Design review: a helical minibinder against an Alteromonadaceae HTH domain

The target is an HTH domain-containing protein from Alteromonadaceae, and the sequence used here may be one domain of a longer protein. Helix-turn-helix domains are best known for binding DNA.

Target sequence: MKKVISTSVVKSAGDRVIRCFLLETLIPRYPKYKTVAQLQEELITHGFECSKKTIYRDMDLLSCFKPIVCAEETHPRGYSMYTD

The binder is a 94-residue helical minibinder.

Starting design: MVDFAKIAERFKENGNNSEQLAKDLSDAFDEYANTISSPKKRALAIRFFDYFRRFAMAIFSALSELGLDDLVKEAKELEKQFENAYNKLMKLIQ

In silico complex, binder last:
């Protein structure tokens, strides 16, 4: 049976797009950092419940066209927008 | 508003032409942005439209195997998704 790839992607497109947009505004400018847990809490405050796994995927997507830096030496990881 | 169903019809009519799809999406979002009179709201909307346009391109590419009727059905769902997301965004910044 051929899997219908389109249905789940389309039904989630609105939430994913606005979530990515909000994450771009919530991620602090370098040298300030926020963890995925902190970003998740802020998204929940705006009415966007999602798992940390979902936010990690969103951060991967955002990294493709935004200058996101990660403080890998910290645990948990912090994320920042490096615009300089 | 952006008519994803019409864009899907044109995509299939032109043999799954990705270049025409990209132009149609860009034109539709540009046209919608021009209806926003507030420069501040328009600038924000353009940034949001850039995100949604990228997702729409990926979705239509992934759905290129669908026939016309099935693709139009998915495009209508995408229209609903866009309108809901855009309305939520505008309420958050009010």
């Amino acid at each position: 049976m051929k899997k219908v790839i389109s249905t789940s992607v389309v039904k989630s497109a609105g939430d994913r797009v606005i979530r990515c947009f909000l994450l771009e505004t919530l991620i602090p400018r370098y040298p300030k950092y926020k963890t995925v847990a902190q970003l998740q809490e802020e998204l929940i405050t705006h009415g966007f419940e999602c798992s940390k796994k979902t936010i990690y995927r969103d951060m991967d997507l955002l990294s493709c066209f935004k200058p996101i830096v990660c403080a890998e030496e910290t645990h948990p990881r912090g994320y920042s927008m490096y615009t300089d | 508003m952006v008519d994803f169903a019409k864009i899907a019809e044109r995509f299939k009519e032109n043999g799954n032409n990705s270049e025409q799809l990209a132009k149609d999406l860009s034109d539709a979002f540009d046209e919608y942005a021009n209806t926003i009179s507030s420069p501040k709201k328009r600038a924000l909307a353009i940034r949001f439209f850039d995100y949604f346009r990228r997702f729409a391109m990926a979705i239509f590419s992934a759905l290129s195997e669908l026939g016309l009727d099935d693709l139009v059905k998915e495009a209508k769902e995408l229209e609903k998704q866009f309108e809901n997301a855009y309305n939520k965004l505008m309420k958050l910044i009010q």

Every structure and every change in binding described here was computed; no experiment has confirmed any of them.

In the starting model, two binder helices make the interface. Along the third helix, Leu44, Arg47, Phe48, Tyr51, Phe52, Phe55, Ile59 and Leu63 face the target. Their main partners are target residues Val17, Phe21, Leu61, Leu62 and Phe65, with Val10 and Ser6 nearer the helix's far end. Arg47 also forms a salt bridge with target Glu24. The fourth helix adds Glu77, Leu78, Gln81, Ala85, Lys88, Leu89 and Leu92. Of these, Gln81 hydrogen-bonds through its side chain to the target backbone at Lys11 and Gly14, and Lys88 pairs with target Asp15. Each variant below is compared with the template, meaning the strongest predicted design at that point.

The first variant carries two swaps, arginine 47 to leucine and tyrosine 51 to phenylalanine. Arg47 lies against target Phe21 and pairs with Glu24. Tyr51 touches target Cys20, Phe21, Glu24, Leu62 and Phe65, and hydrogen-bonds to Glu24. What this pair produces, where the target is concerned, is a prediction of essentially unaltered binding, so the template stays as it is. Leu47 only grazes Phe21, while Phe51 keeps its neighbors and adds Val17. A lost charge pair may be offset by a better greasy contact, but the pair cannot show that.

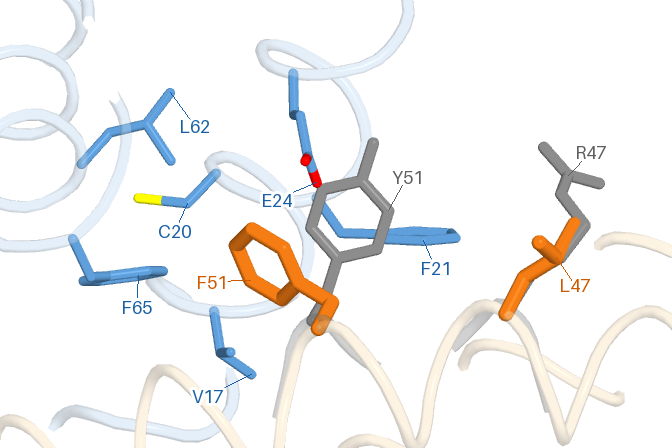
Arginine 47 to leucine and tyrosine 51 to phenylalanine, old side chains gray and new ones orange, with target residues Val17, Cys20, Phe21, Glu24, Leu62 and Phe65 in blue. Here and below, any dashes link polar atoms that lie close in one sampled model; a bond that most other predictions lack is treated as absent in the text.

Next come leucine 78 to threonine and glutamine 81 to leucine, both on the fourth helix. Leu78 rests on target Val10; Gln81 holds the backbone of Lys11 and Gly14 and lies against the Lys11 side chain. Following these swaps, the binder is predicted to bind the target more weakly, and the template is kept. The model gives no dependable placement for either new side chain. One swap puts a polar group beside a valine and the other removes a hydrogen-bonding side chain; either could contribute, and the pair does not separate them.

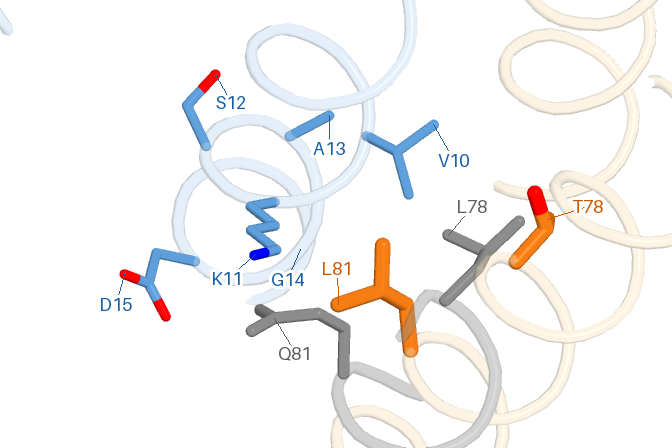
Glutamine 81 to leucine and leucine 78 to threonine, near target residues Val10, Lys11, Ser12, Ala13, Gly14 and Asp15.

The next variant makes one swap, tyrosine 51 to isoleucine. In the template, Tyr51 reaches the mostly greasy patch of Cys20, Phe21, Leu62 and Phe65 on the target and hydrogen-bonds to Glu24. When you put isoleucine here, predicted affinity for the target rises, and this design becomes the template. Ile51 touches Val17, Cys20, Phe21 and Phe65, giving up Glu24 and Leu62, while the binder's Arg47 gains a hydrogen bond to target Thr25. The likely reason is that a purely hydrophobic side chain suits this patch better than one carrying a hydroxyl.

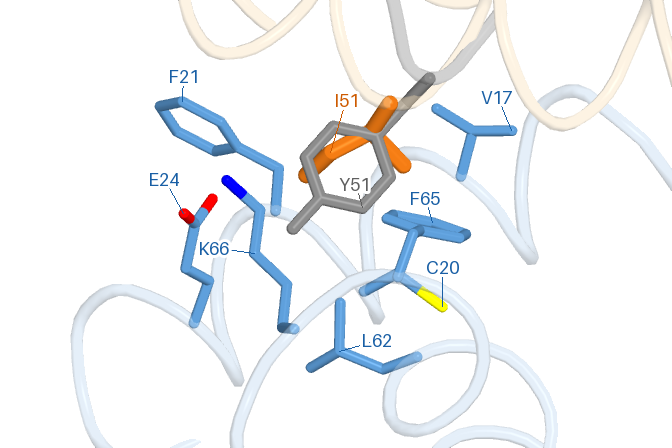
Tyrosine 51 to isoleucine, with target residues Val17, Cys20, Phe21, Glu24, Leu62, Phe65 and Lys66.

Now isoleucine 59 goes to valine and glutamate 77 to arginine. Ile59 sits on target Val10, and Glu77 lies across Val10 and Lys11. What the two swaps produce, where the target is concerned, is weaker predicted binding, so the template does not change. Val59 touches Ile5 as well as Val10, and Arg77 keeps both of its neighbors. Elsewhere, Ile51 loses Phe65 and Phe55 loses Arg16. A plausible cost is the exchange of a negative charge for a positive one beside target Lys11, though the valine may share the blame.

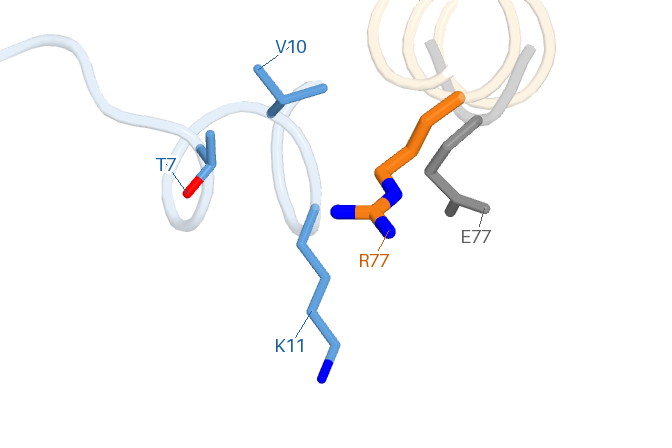
Glutamate 77 to arginine, with target residues Thr7, Val10 and Lys11.

The following variant combines aspartate 50 to isoleucine with leucine 92 to alanine. Asp50 forms a salt bridge with target Lys66; Leu92, near the end of the fourth helix, makes only light contact with target His46 and Phe48. Following these swaps, the binder is predicted to bind the target much more weakly, and the template stands. Neither new residue can be placed with any certainty. Isoleucine cannot answer the charge on Lys66, which may matter here, but how much of the drop belongs to each position is unknown.

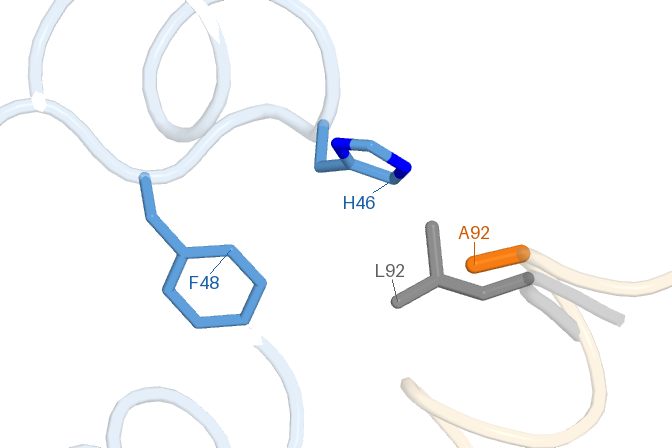
Leucine 92 to alanine, with target residues His46 and Phe48.

Leucine 63 to tyrosine and glutamine 81 to methionine are tried together. Leu63 lightly touches target Ile5, Ser6, Thr7 and Val10, while Gln81 has its two hydrogen bonds to the backbone of Lys11 and Gly14. When you put both swaps into the binder, predicted affinity for the target falls steeply, and the template is retained. The modelled interface is too uncertain to read contacts from. Methionine cannot replace glutamine's hydrogen bonds, and tyrosine is much bulkier than leucine; either or both may be at fault.

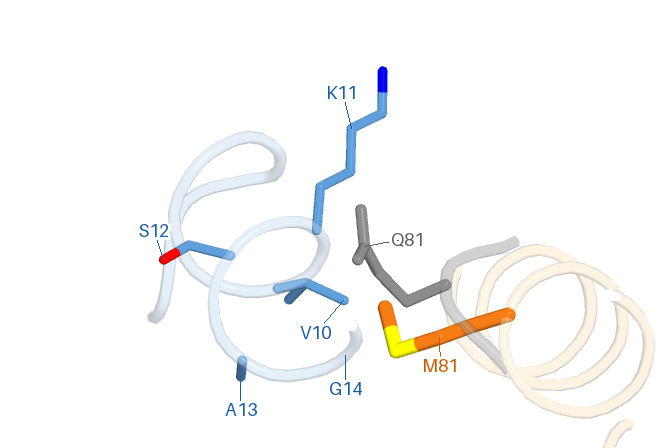
Glutamine 81 to methionine, with target residues Val10, Lys11, Ser12, Ala13 and Gly14.

Glutamine 81 is then changed alone, to aspartate. The starting point is the same: side-chain hydrogen bonds to the target backbone at Lys11 and Gly14, plus contact with Lys11. What this swap produces, where the target is concerned, is weaker predicted binding, and the template carries on unchanged. Asp81 keeps the bond to Gly14 but loses Lys11 altogether. Nearby, Glu77 lets go of Val10 and Lys11, and Phe55 trades Ala13 for Cys20. Aspartate is shorter than glutamine, which probably explains why it holds only one of the two backbone sites.

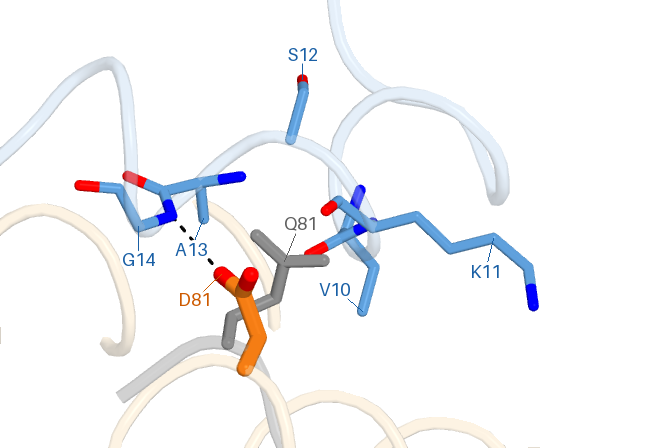
Glutamine 81 to aspartate, with target residues Val10, Lys11, Ser12, Ala13 and Gly14.

Arginine 47 to leucine returns, this time alone and beside Ile51. Arg47 lies on target Phe21 and hydrogen-bonds to Thr25. Following this swap, the binder is predicted to bind the target more weakly, so arginine stays in the template. Leu47 contacts Phe21 and Glu24 but has no hydrogen bond to offer. The probable reason is that leucine keeps the greasy contact while losing the polar one, and leaves the acidic Glu24 without a charged partner.

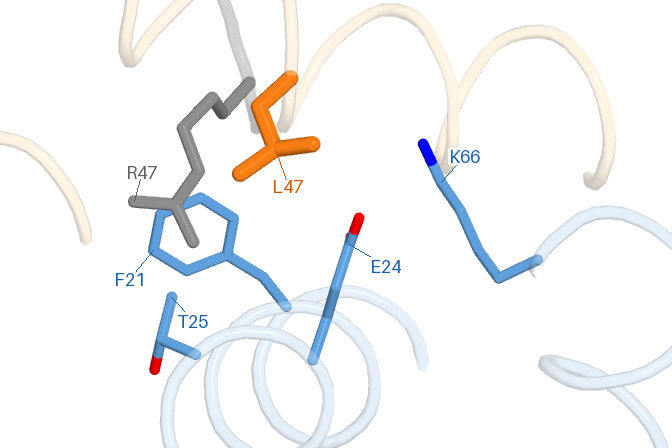
Arginine 47 to leucine, with target residues Phe21, Glu24, Thr25 and Lys66.

One turn along the third helix, arginine 54 goes to phenylalanine. Arg54 has a single neighbor on the target, Phe65. When you put phenylalanine here, predicted affinity for the target rises, and the swap is carried forward in a new template. Phe54 touches Leu61, Cys64 and Phe65. These are largely hydrophobic neighbors, so an uncharged aromatic ring likely suits them better than a charged arginine.

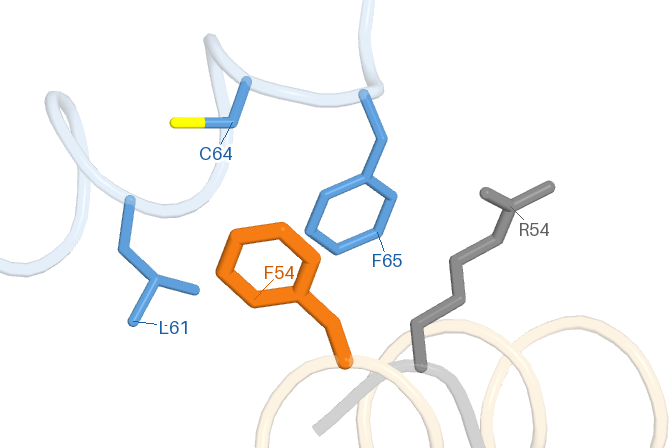
Arginine 54 to phenylalanine, with target residues Leu61, Cys64 and Phe65.

The next pair is phenylalanine 48 to glutamine and leucine 78 to glutamine. Phe48 lies against target Val17 and Phe21, and Leu78 against Val10. What these swaps produce, where the target is concerned, is much weaker predicted binding, and the template is untouched. No trustworthy contacts emerge for either glutamine. Both swaps put a polar side chain where a greasy one met greasy target residues, which is the likely trouble, although the share due to each is unresolved.

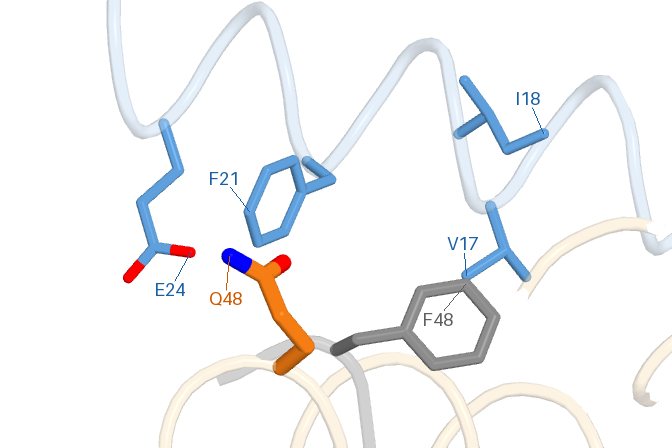
Phenylalanine 48 to glutamine, with target residues Val17, Ile18, Phe21 and Glu24.

Alanine 85 to leucine is a single swap on the fourth helix. Ala85 sits close to target Gly14 and Ile18. Following this swap, the binder is predicted to bind the target far more weakly, and alanine remains in the template. The model no longer settles on a clear arrangement at this position. Leucine is considerably larger than alanine, so the likeliest explanation is that there is too little room for it beside Gly14.

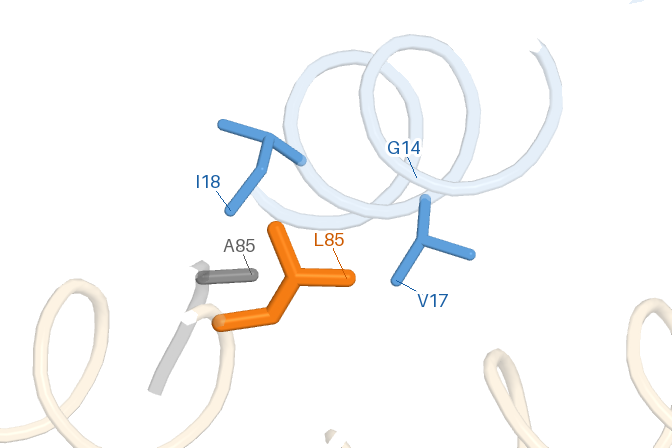
Alanine 85 to leucine, with target residues Gly14, Val17 and Ile18.

Position 47 is visited again, with arginine 47 to asparagine. In the current template Arg47 contacts target Phe21, forms a salt bridge with Glu24 and hydrogen-bonds to Thr25. When you put asparagine here, predicted affinity for the target falls, and the template keeps its arginine. Asn47 still touches Phe21 and hydrogen-bonds to Glu24 and Lys66. Those bonds do not seem to make up for the lost positive charge facing Glu24, a reading that also fits the leucine swap made alone.

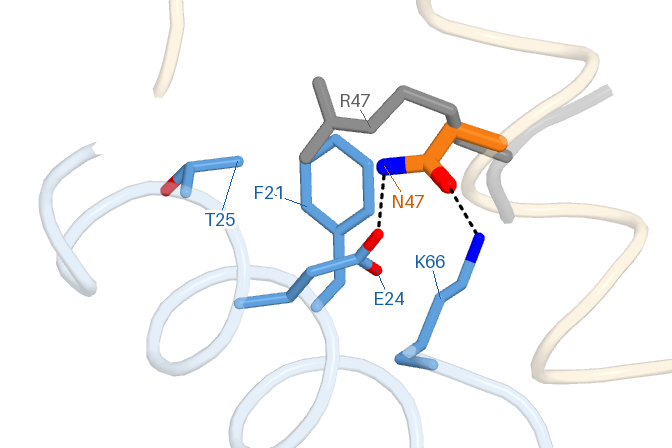
Arginine 47 to asparagine, with target residues Phe21, Glu24, Thr25 and Lys66.

Leucine 78 to isoleucine is a subtle change, since the two side chains have the same atoms in a different branching. Leu78 rests on target Val10. What this swap produces, where the target is concerned, is weaker predicted binding, and leucine stays in the template. Ile78 also rests on Val10; the only other difference is that the binder's Glu74 loses touch with Thr7. These contacts do not really explain the drop, though the shape of the side chain may matter.

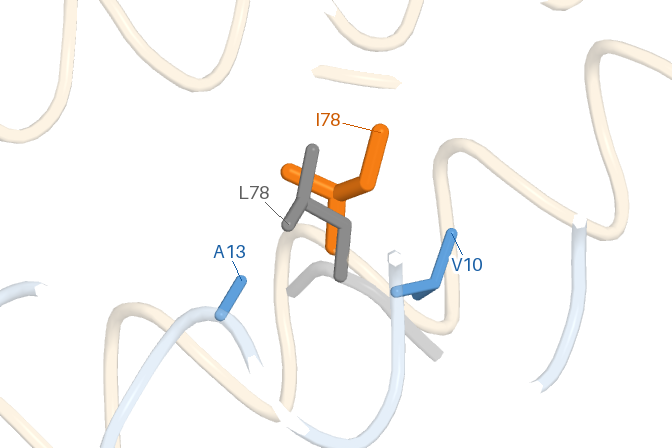
Leucine 78 to isoleucine, with target residues Val10 and Ala13.

Two greasy residues change together next: phenylalanine 55 to leucine and leucine 89 to phenylalanine. Phe55 touches target Arg16, Val17, Cys20 and Leu61; Leu89 lies on Phe21. Following these swaps, the binder is predicted to bind the target much more strongly, and both enter the template. Leu55 meets Ala13, Arg16 and Leu61, and Phe89 still meets Phe21. Asp50 gains Phe65, but Phe48 loses Phe21 and Phe54 loses Leu61. An aromatic ring against Phe21 may help, yet the contacts do not account for so large a gain, nor say which swap brings it.

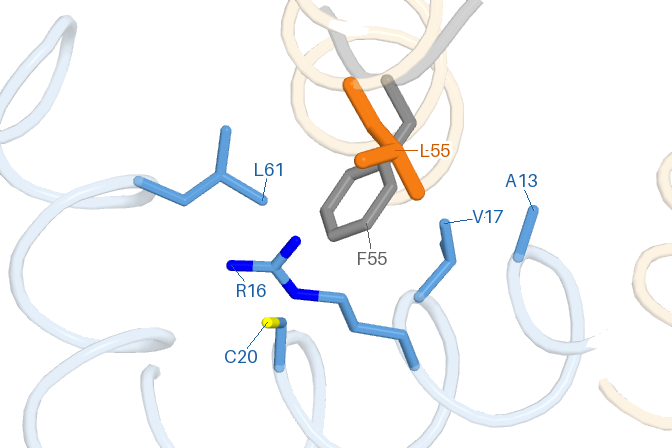
Phenylalanine 55 to leucine, with target residues Ala13, Arg16, Val17, Cys20 and Leu61.

Glutamine 81 to phenylalanine follows, alone. Gln81 still makes its side-chain hydrogen bonds to the backbone of target Lys11 and Gly14. When you put phenylalanine here, predicted affinity for the target falls sharply, and the template holds on to glutamine. No reliable position can be read for the new ring. Phenylalanine has no side-chain group to satisfy that exposed backbone, which is the simplest explanation and agrees with the other swaps tried here.

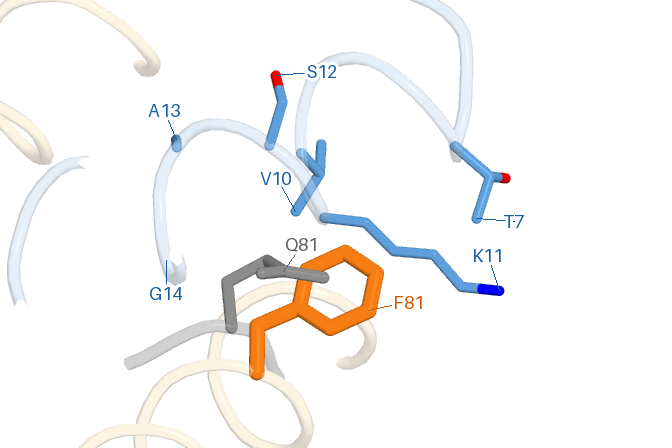
Glutamine 81 to phenylalanine, with target residues Thr7, Val10, Lys11, Ser12, Ala13 and Gly14.

Tyrosine 32 to lysine and arginine 53 to lysine sit away from the interface, on the second and third helices. Neither original residue has a lasting contact with the target. What the pair produces, where the target is concerned, is predicted binding about the same as before, and the template is not updated. The two lysines make no steady contact either, which fits the flat result.

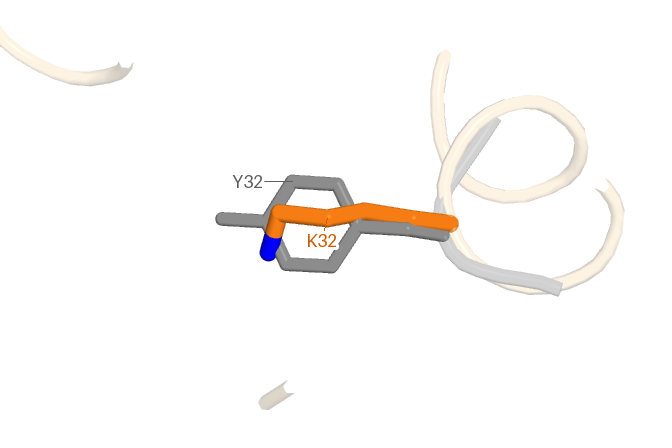
Tyrosine 32 to lysine, with no target residue close enough to be drawn.

Glutamate 74 to tyrosine is paired with phenylalanine 89 to arginine. Glu74 touches target Val10, and Phe89 lies on Phe21. Following these swaps, the binder is predicted to bind the target far more weakly, and the template survives intact. The new side chains have no dependable placement. Putting a charged arginine where an aromatic ring met Phe21 is a likely cost, but the tyrosine arrives with it and cannot be cleared.

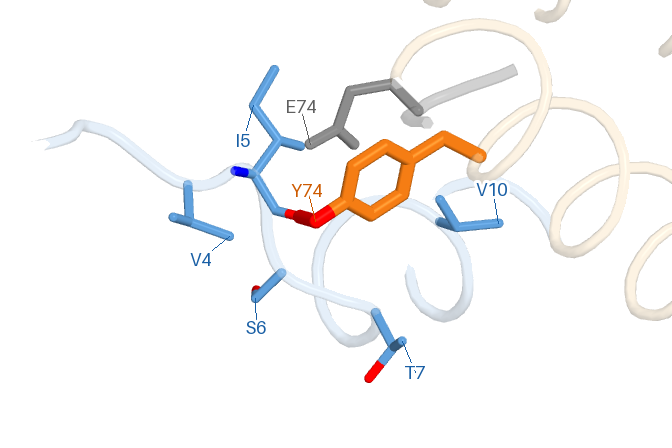
Glutamate 74 to tyrosine, with target residues Val4, Ile5, Ser6, Thr7 and Val10.

Serine 64 to alanine falls in a loop of the binder, where the serine makes no steady contact with the target. When you put alanine here, predicted affinity for the target holds at about the same level, and the template keeps serine. Ala64 makes no steady contact either. Leu55 loses Leu61 in this model, without a visible effect on the prediction.

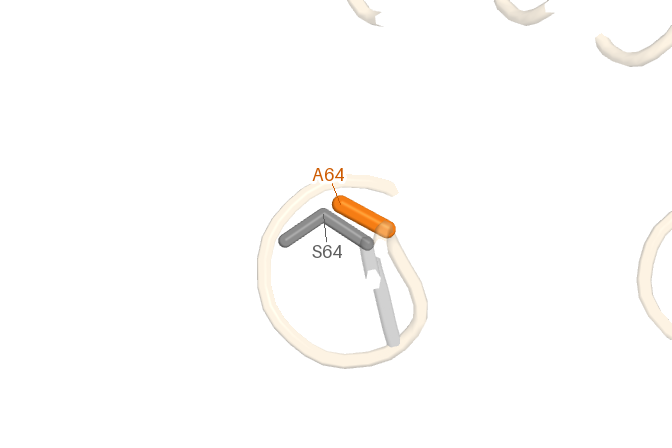
Serine 64 to alanine, with no target residue close enough to be drawn.

Leucine 55 to isoleucine comes with glutamate 74 to leucine. Leu55 touches target Ala13, Arg16 and Leu61, and Glu74 touches Val10. What the two swaps produce, where the target is concerned, is tighter predicted binding, and both are carried forward. Ile55 meets Arg16, Val17 and Leu61, while Leu74 stays on Val10. Phe52 gains Ala13 and Phe54 gains Leu61, against the loss of Ala85's contact with Ile18 and Lys88's salt bridge with Asp15. A greasy leucine plausibly suits Val10 better than a charged glutamate, but the gain belongs to the pair.

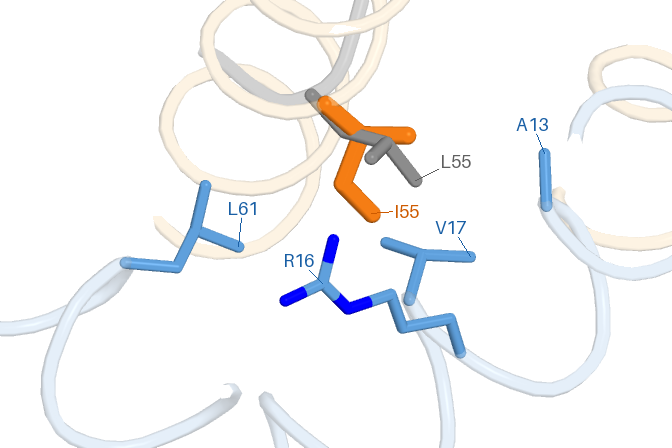
Leucine 55 to isoleucine, with target residues Ala13, Arg16, Val17 and Leu61.

That last variant is the best design overall, predicted to bind far more strongly than the starting one. It differs from the start at five positions: Ile51, Phe54, Ile55, Leu74 and Phe89.

Final design: MVDFAKIAERFKENGNNSEQLAKDLSDAFDEYANTISSPKKRALAIRFFDIFRFIAMAIFSALSELGLDDLVKLAKELEKQFENAYNKFMKLIQ

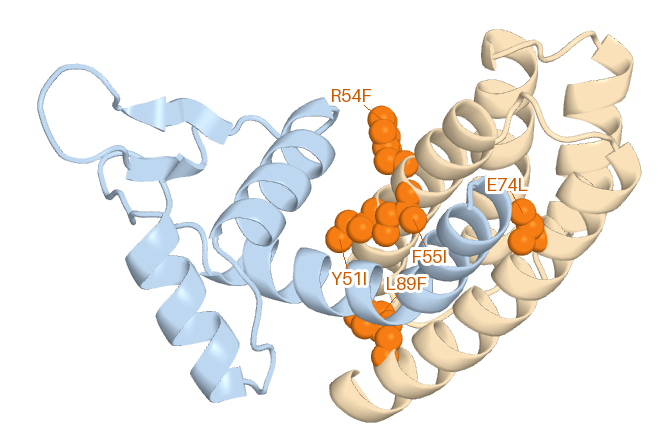
The whole final complex, target pale blue and binder pale orange, with the side chains that differ from the start shown as orange spheres.

Taken together, the predictions favor a binder that lays a greasy third helix along target Val17, Cys20, Phe21, Leu61 and Phe65. Position 51 wants a hydrophobic side chain, and isoleucine is favored over tyrosine in a direct test. Position 54 wants an aromatic ring rather than a charge, again on the evidence of a single swap. Position 55 accepts several hydrophobic residues and ends as isoleucine, though both of its changes came with partners. Phe48 is best left hydrophobic, with the caution that its one replacement was also paired.

Within that greasy surface, position 47 needs arginine. It lies on Phe21 and answers the negative charge of Glu24, even with the positive Lys66 close by. Leucine and asparagine each weaken predicted binding when tried alone in the later templates.

The fourth helix is less forgiving. Position 81 wants glutamine, whose side chain reaches the target backbone at both Lys11 and Gly14. Aspartate and phenylalanine fail to match it alone, and leucine and methionine appear only in weaker pairs. Position 85 wants something small beside Gly14. Position 78 favors leucine against Val10: even isoleucine costs something, and the polar replacements appear only in weaker pairs. Phenylalanine at 89 and leucine at 74 belong to the best design, but neither was isolated.

What to avoid, then, is bulk at 85, loss of the hydrogen-bonding side chain at 81, and loss of the positive charge at 47. Polar groups facing Val10, Val17 or Phe21, and added positive charge near Lys11, are also suspect, though those warnings rest on paired swaps. Asp50, Ile59, Leu63 and Leu92 were changed only in pairs that weakened predicted binding, so they are best kept until tested alone. Positions 32, 53 and 64, which make no steady contact with the target, look tolerant of the changes tried and offer little leverage on binding.